A binder for this site on the plasmid stabilization system protein of Salinisphaera sp. has to satisfy several kinds of chemistry at once. Greasy and aromatic side chains lie among charged ones, and a stretch of strand runs beside the helices. Covering the greasy parts risks burying a polar group without a partner. The binder here is a nanobody, numbered sequentially along its chain, as is the target.

Target: MQAAKLKPYPWKRLWRTFAAGTVVQIEFLRAARAEAREQAAYYQEIEAGLDECFIDELDRILALLSAYPAIGQRIAEDVRRLDLTGFPHAVVYRLEQGRLLILAISHHRRRPGYWRGRLSN

Starting nanobody: QVQLQESGGGLVQAGGSLRLSCAASGNINSILSYGWYRQAPGKERELVAGIKIFGRTYYADSVKGRFTISRDNAKNTVYLQMNSLKPEDTAVYYCAVHLGGWINWGVPPHYWGQGTQVTVSS

Predicted starting complex, target first:
Amino acid sequence: MQAAKLKPYPWKRLWRTFAAGTVVQIEFLRAARAEAREQAAYYQEIEAGLDECFIDELDRILALLSAYPAIGQRIAEDVRRLDLTGFPHAVVYRLEQGRLLILAISHHRRRPGYWRGRLSN
Amino acid sequence: QVQLQESGGGLVQAGGSLRLSCAASGNINSILSYGWYRQAPGKERELVAGIKIFGRTYYADSVKGRFTISRDNAKNTVYLQMNSLKPEDTAVYYCAVHLGGWINWGVPPHYWGQGTQVTVSS
């Protein structure tokens, strides 16, 4: 589906929410970046435009995490997850001082906790 | 932390084409977007085109259909192909990047290049 011409969200409200707090820096682990690219490529093969919808939802999640880094469900001591809307994936991330490290773009069918080896080092 | 080097500017006749390049180095794994901005004399700096790390693009209405932004992931380089150039496109063009905390194109970029002059004669 091509982008609607209507404003997708009232920017004044969104901006006031984000401006209320310190914006955290986001970094992707190489494996997480690869997962995002691979899944986007898969959706592109399935249906034209579906990869764009997936990427738009990832961007929405990243913006939300930048403003509210602790919004994800805590699943381990310093690890949280936040589900994508409309896609069977979650962003799994570690909340660190001064940054948010994306550990995985985890498909719901992957073995729970498969990303735990990425916590070392 | 991130260094940006633009190239490809110059003088070109109206209707002509130029391709700008922006090579990124340093802490490139934190880059979430690349943007091309321009500033004409006496005017404010404006976003011309942008590309997010996963490929979504943005274009200002004034350049839509004439300019194309693209990225070579292997070279950490972003390009701006500028076709059908008009005298109104004359400006200093800047490459800039957003790191973490990026939520939309209205947020100020974290790092800027030095800029490259584009001059379009009538």

All structures and binding effects below come from computed models of the complex, not from measurement. Each mutant is built on and compared with the reference, the best design up to that point. Mutations are always in the binder.

## G100R

Q: G100, in CDR3, only grazes target V24, Q25 and I26. What happens with arginine there?

A: Predicted affinity falls, and the model cannot place the mutant reliably. A long, charged side chain may be hard to fit against this strand. The starting design remains the reference.

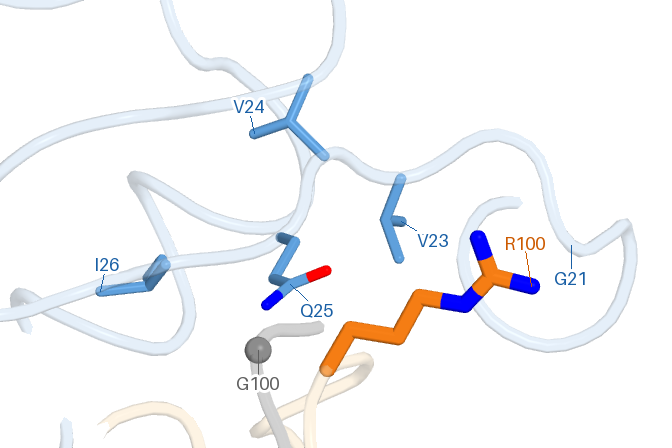
G100R near target V24, Q25 and I26, with the old side chain in gray, the new one in orange and target residues in blue. These views use one predicted model apiece and draw its polar contacts as dashes; some don't hold up in repeat predictions, and the text doesn't count them.

## F54Y, G100Y and G106E

Q: F54, in CDR2, rests against target F28, R33, A36 and I55. G100 skims the strand, and G106 brushes target W15. How do two tyrosines and a glutamate fare?

A: Predicted affinity drops, with no trustworthy pose. Burying a hydroxyl at 54 could be costly, but the three effects cannot be separated. None is kept.

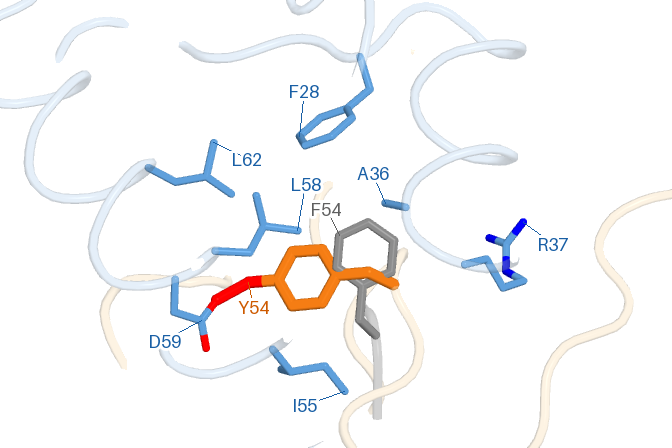
F54Y among target F28, A36, I55 and L58.

## G100D

Q: What if G100, lying lightly against target V24 to I26, becomes aspartate?

A: Predicted affinity holds about level, so the reference stays. D100 leans on target Q25, while the binder shifts and its G101 loses a backbone hydrogen bond to target S66. The gain and loss may cancel. Position 100 seems to accept a short side chain more readily than a long one.

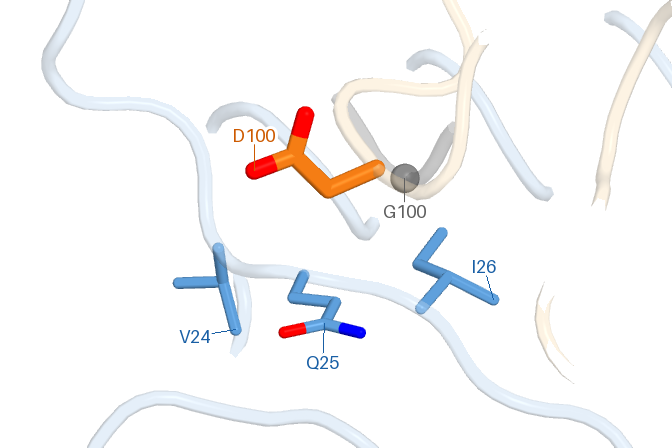
G100D beside target V24, Q25 and I26.

## S30R

Q: S30, in CDR1, has only glancing contact with target Q25, I26 and E27. What does arginine do here?

A: Predicted affinity rises, and this mutant becomes the reference. R30 lies against target E27 and forms a salt bridge with it, probably because arginine has both the reach and the charge that serine lacks.

The pose also moves. Binder I31 gains a backbone hydrogen bond to target R33, binder R56 pairs with target D59, and binder W102 meets target F28. Binder F54 leaves target I55, and the bond from binder G101 to target S66 goes.

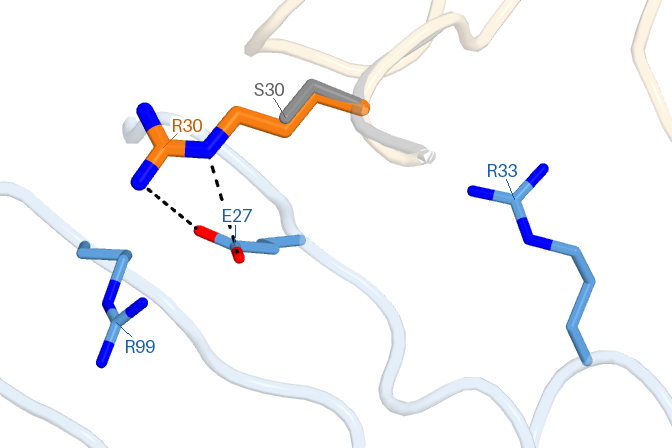
S30R with target E27, R33 and R99, the old binder overlaid on the new pose.

## L32Y, L99S and G100S

Q: L32 sits against target F28, while L99 now hardly reaches target Q25 and G100 grazes Q25 and I26. What follows from a tyrosine and two serines?

A: Predicted affinity rises sharply, and all three enter the reference. Y32 hydrogen-bonds to target D59 and packs against target L62. S99 rests on target Q25 and makes a backbone-to-backbone hydrogen bond with I26, while S100 stays in light contact.

As the binder resettles, its N27 and N29 engage target E27, and N29 pairs with the backbone of target F28. The backbone bonds from CDR1 to target R33 and the salt bridge from binder R56 to target D59 are lost. Closer pairing with the strand and tyrosine's mixed chemistry may both help, but no single mutation can claim the gain.

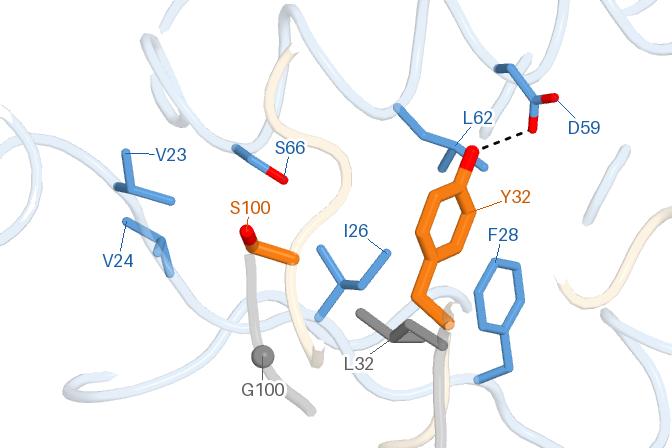
L32Y and G100S with target I26, F28, D59, L62 and S66.

## G101A

Q: In this reference, the backbone of G101 again hydrogen-bonds to target S66. What does adding a methyl group do?

A: Predicted affinity falls steeply, and glycine stays. A101 contacts target I26 and F28 and bonds to the I26 backbone. But the pose shifts: CDR1 regains backbone bonds to target R33, while binder N27 and N29 lose their hold on target E27 and F28. The methyl apparently buys local contact at the expense of a better overall fit.

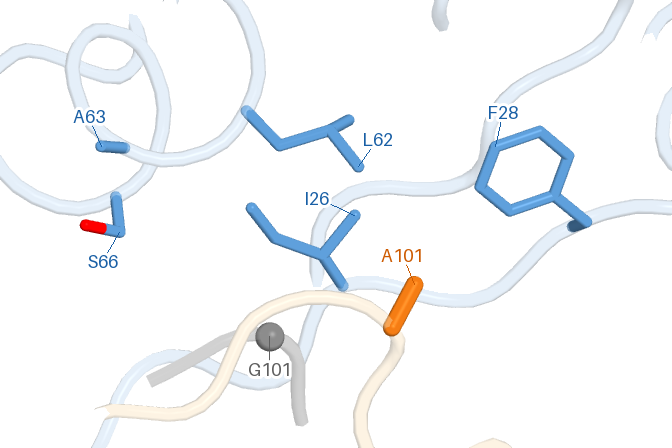
G101A near target I26, F28 and S66.

## N29W, P108W and Y111N

Q: N29 lies on target E27 and hydrogen-bonds to target R33 and the F28 backbone. P108 rests on target W11 and W15, and Y111 brushes target Q25. What comes of two tryptophans and an asparagine?

A: The result is a large fall in predicted affinity and no dependable pose. Bulky rings replace two compact, well-engaged residues, which could crowd the interface, though the blame cannot be assigned. All three are dropped.

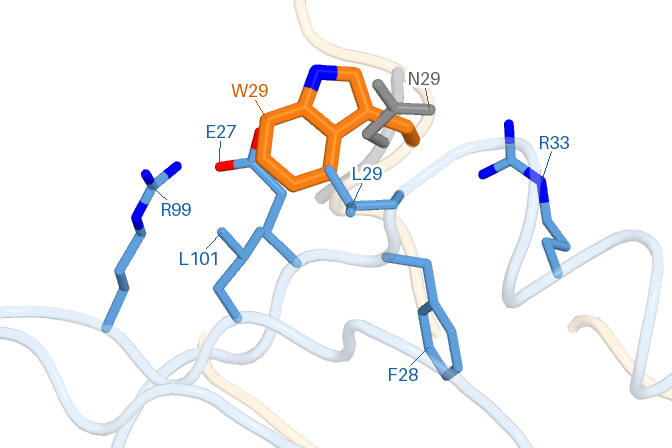
N29W overlaid on the earlier pose, with target E27, F28 and R33.

## V107E

Q: V107, in CDR3, just reaches target W15. How does glutamate compare?

A: Predicted affinity is far lower, and the model finds no convincing placement. The nearby target residues L14, W15 and F18 are hydrophobic, so a carboxylate might give up water with little in return. Valine stays.

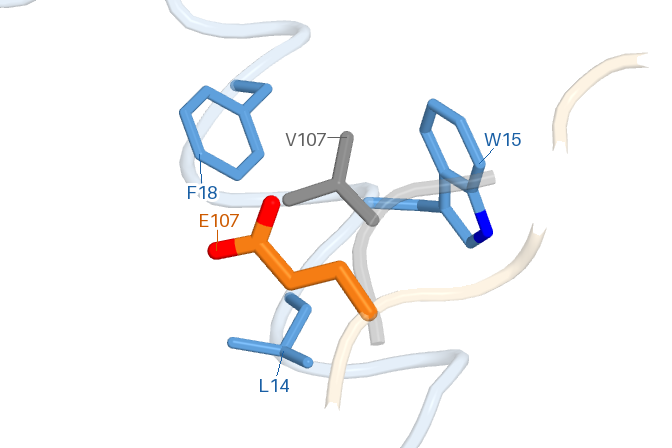
V107E beside target L14, W15 and F18.

## Y32F, S99F and V107I

Q: Y32 bonds to target D59 and contacts L62, S99 lies along target Q25 and I26, and V107 grazes target W15. What if all three become more hydrophobic?

A: Predicted affinity plunges, leaving the pose uncertain and the reference unchanged. F32 lacks the hydroxyl that bonded to target D59, and F99 adds bulk beside the strand. Either could matter, as could I107.

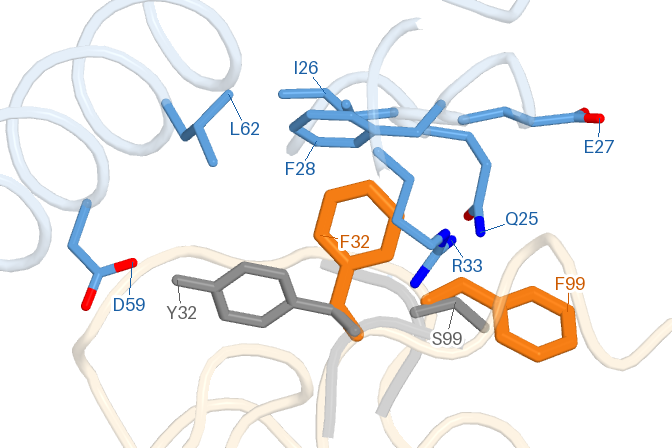
Y32F and S99F with target Q25, I26, D59 and L62.

## S99D

Q: S99 contacts target Q25 and pairs with the I26 backbone. What is the effect of aspartate?

A: A steep fall in predicted affinity follows, with no reliable pose, so serine stays. Close backbone pairing may leave little room for bulk or charge, which would also fit the results with leucine and phenylalanine here.

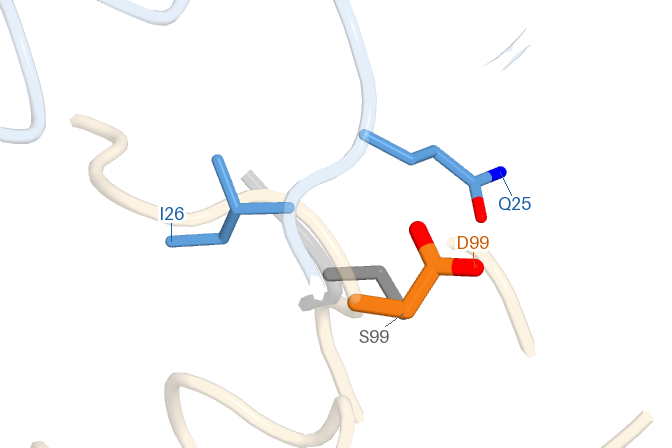
S99D overlaid on the earlier pose, beside target Q25 and I26.

## F54P

Q: F54 now nestles among target F28, A36, I55 and L58. What happens with proline?

A: Predicted affinity drops heavily, and the mutant is discarded without a credible pose. Proline probably cannot fill the space the aromatic ring occupied, and it may also bend CDR2.

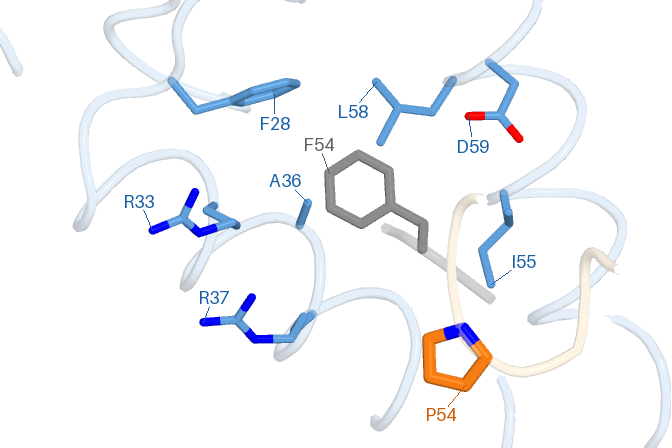
F54P overlaid on the earlier pose, among target F28, A36, I55 and L58.

## F54T

Q: How does threonine do in place of F54, against the same target F28, A36, I55 and L58?

A: Again predicted affinity falls a long way and the placement is unresolved, so F54 stays. Threonine restricts the backbone less than proline, which points to the lost ring as the shared problem. The earlier mutant containing tyrosine is consistent with a preference for a large, wholly nonpolar group.

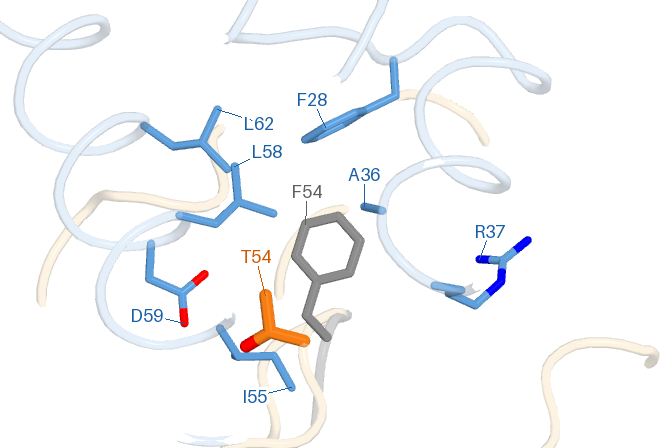
F54T among target F28, A36, I55 and L58.

## K52S

Q: In this reference, K52 of CDR2 makes only faint contact with target D59. What does serine change?

A: Predicted affinity falls, and lysine is retained. S52 has no lasting contact with the target. In the shifted pose, binder Y32 gains packing on target F28 and D59, binder I53 moves from target F28 to R33, and binder G101 loses target S66. Even a loosely held lysine may contribute by attraction to the acidic helix.

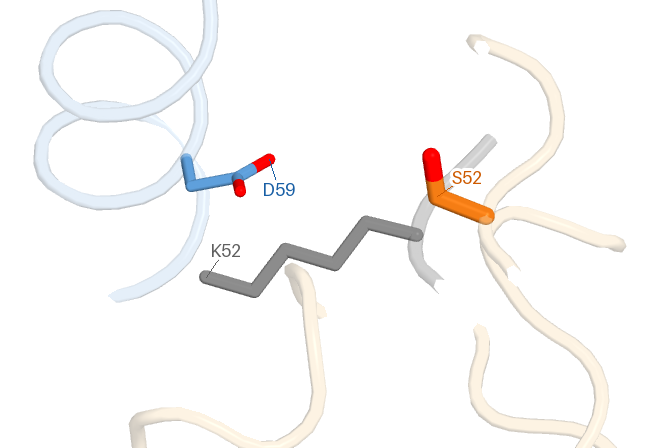
K52S near target D59.

## W102T

Q: W102, in CDR3, lies against target V23 and A67. What happens when it becomes threonine?

A: Predicted affinity rises, making this the reference. T102 hydrogen-bonds to target D59 through both its side chain and its backbone. The binder shifts so that its Y32 packs against target F28 and D59, its K52 forms a salt bridge with target D56, and its R30 moves away from the like-charged target R99.

Binder I53 gives up target F28, and binder G101 gives up target S66. A small hydrogen-bond donor seems to let the loop settle on the acidic helix in a way tryptophan does not.

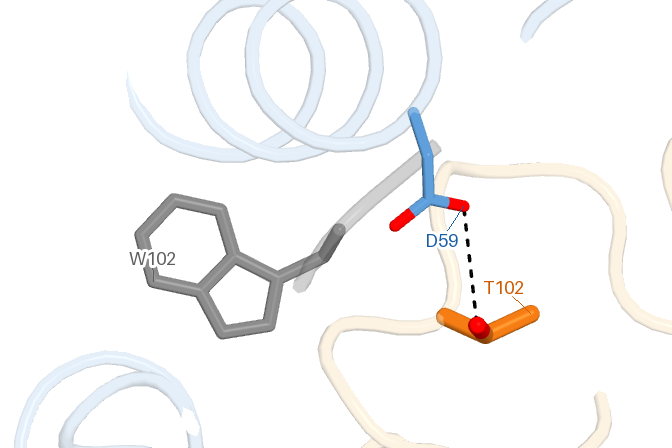
W102T with target D59, the old binder overlaid on the new pose.

## N104G

Q: N104 now only brushes target Y9. What does removing its side chain do?

A: Predicted affinity falls sharply, so asparagine stays. G104 makes no steady contact, and the pose moves. Binder I53 returns to target F28, but binder Y32 loses packing on target D59, binder K52 loses target D56, and binder R56 leaves target E52. The slight contact with Y9 does not explain so large an effect; N104 may help shape CDR3.

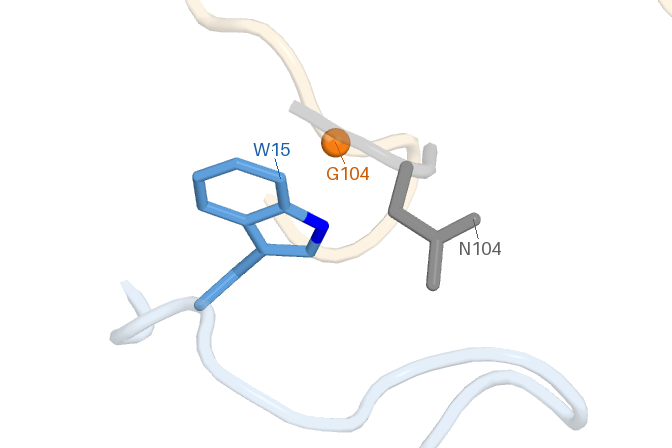
N104G near target W15, the old binder overlaid on the new pose.

## K52R, G101A and I103T

Q: K52 forms salt bridges with target D56 and D59. G101 skims target D59, L62 and A63, while I103 packs against target L14 and A63 and bonds to D59 through its backbone. How do arginine, alanine and threonine fare together?

A: Predicted affinity drops a great deal, no pose is dependable, and none is kept. G101A was harmful alone in an earlier reference, and I103T removes hydrophobic surface, but this mutant cannot apportion the loss.

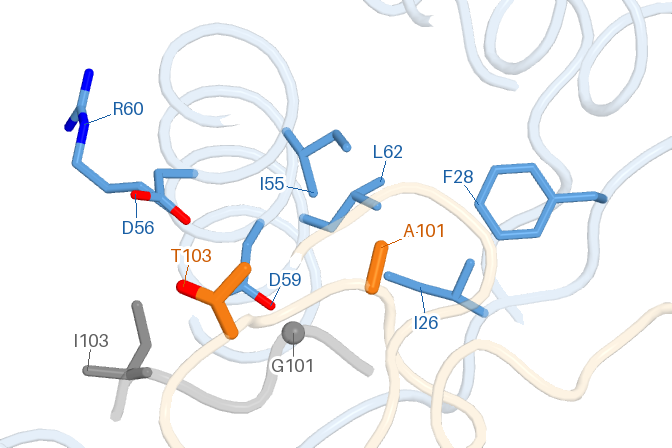
I103T and G101A overlaid on the earlier pose, with target I26, F28, D59 and L62.

## N104Y

Q: What if N104, at the fringe of target Y9, becomes tyrosine?

A: There is a large fall in predicted affinity, and the reference stands. Y104 finds no stable partner. Binder I53 and G101 recover their old contacts, but binder Y32 and T102 loosen their grip on target D59, binder K52 loses target D56, and binder R30 nears target R99 again. Since both glycine and tyrosine disturb distant contacts, asparagine probably supports the loop's conformation.

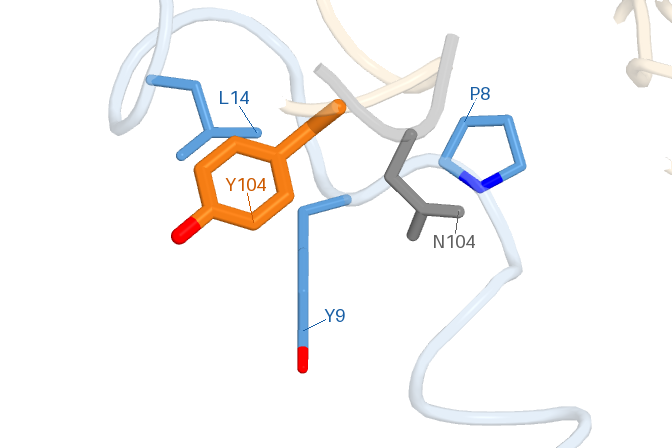
N104Y near target P8, Y9 and L14.

## K52R

Q: K52 lies against target D59 and pairs with both D56 and D59. What does arginine alone do?

A: Predicted affinity falls steeply, and lysine stays. R52 keeps the salt bridge to target D59 but not to D56. Among other changes as the pose shifts, binder Y32, F54 and R56 lose packing on target D59, R33 and E52, respectively. Taken with K52S, this suggests the position needs both a positive charge and lysine's slimmer tip.

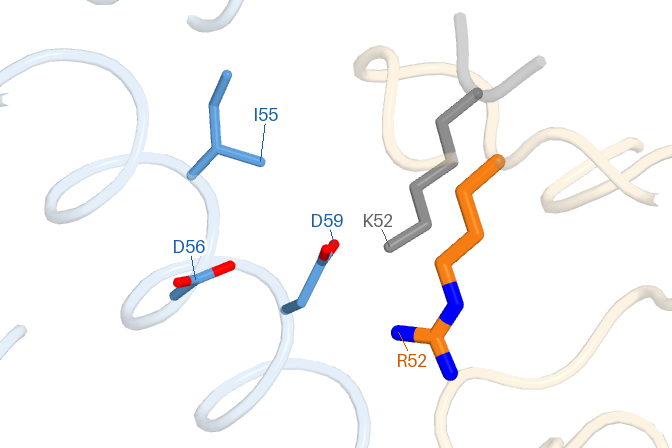
K52R beside target I55, D56 and D59.

## What this target wants

The best design carries S30R, L32Y, L99S, G100S and W102T. Its interface is modelled with confidence, and its predicted affinity is far above that of the starting nanobody.

Final nanobody: QVQLQESGGGLVQAGGSLRLSCAASGNINRIYSYGWYRQAPGKERELVAGIKIFGRTYYADSVKGRFTISRDNAKNTVYLQMNSLKPEDTAVYYCAVHSSGTINWGVPPHYWGQGTQVTVSS

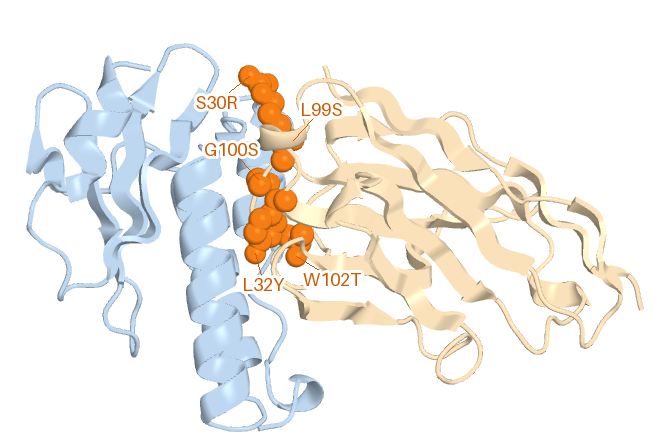
The final complex, with the target in pale blue, the binder in pale orange and the side chains that differ from the start as orange spheres.

The predictions favor positive charges and hydrogen-bond donors facing the target's acids. Binder R30 pairs with target E27, binder K52 with target D56 and D59, and binder R56 with target E52 and D56. Target D59 is a hub, also accepting hydrogen bonds from binder Y32, T102 and the I103 backbone.

Along the target strand from Q25 to F28, the models favor compact residues, with binder N29 and S99 pairing backbone to backbone and small residues at 100 and 101. Hydrophobic packing centers on binder F54, among target F28, A36, I55 and L58, while binder I103, V107 and P108 cover target L14, F18 and W15.

The predictions argue against shrinking binder F54, putting an acid at 99 or 107, or placing a long side chain at 100. They also favor leaving binder K52, G101 and N104 alone, since even a conservative swap or a change at a lightly touching position can unsettle the whole interface.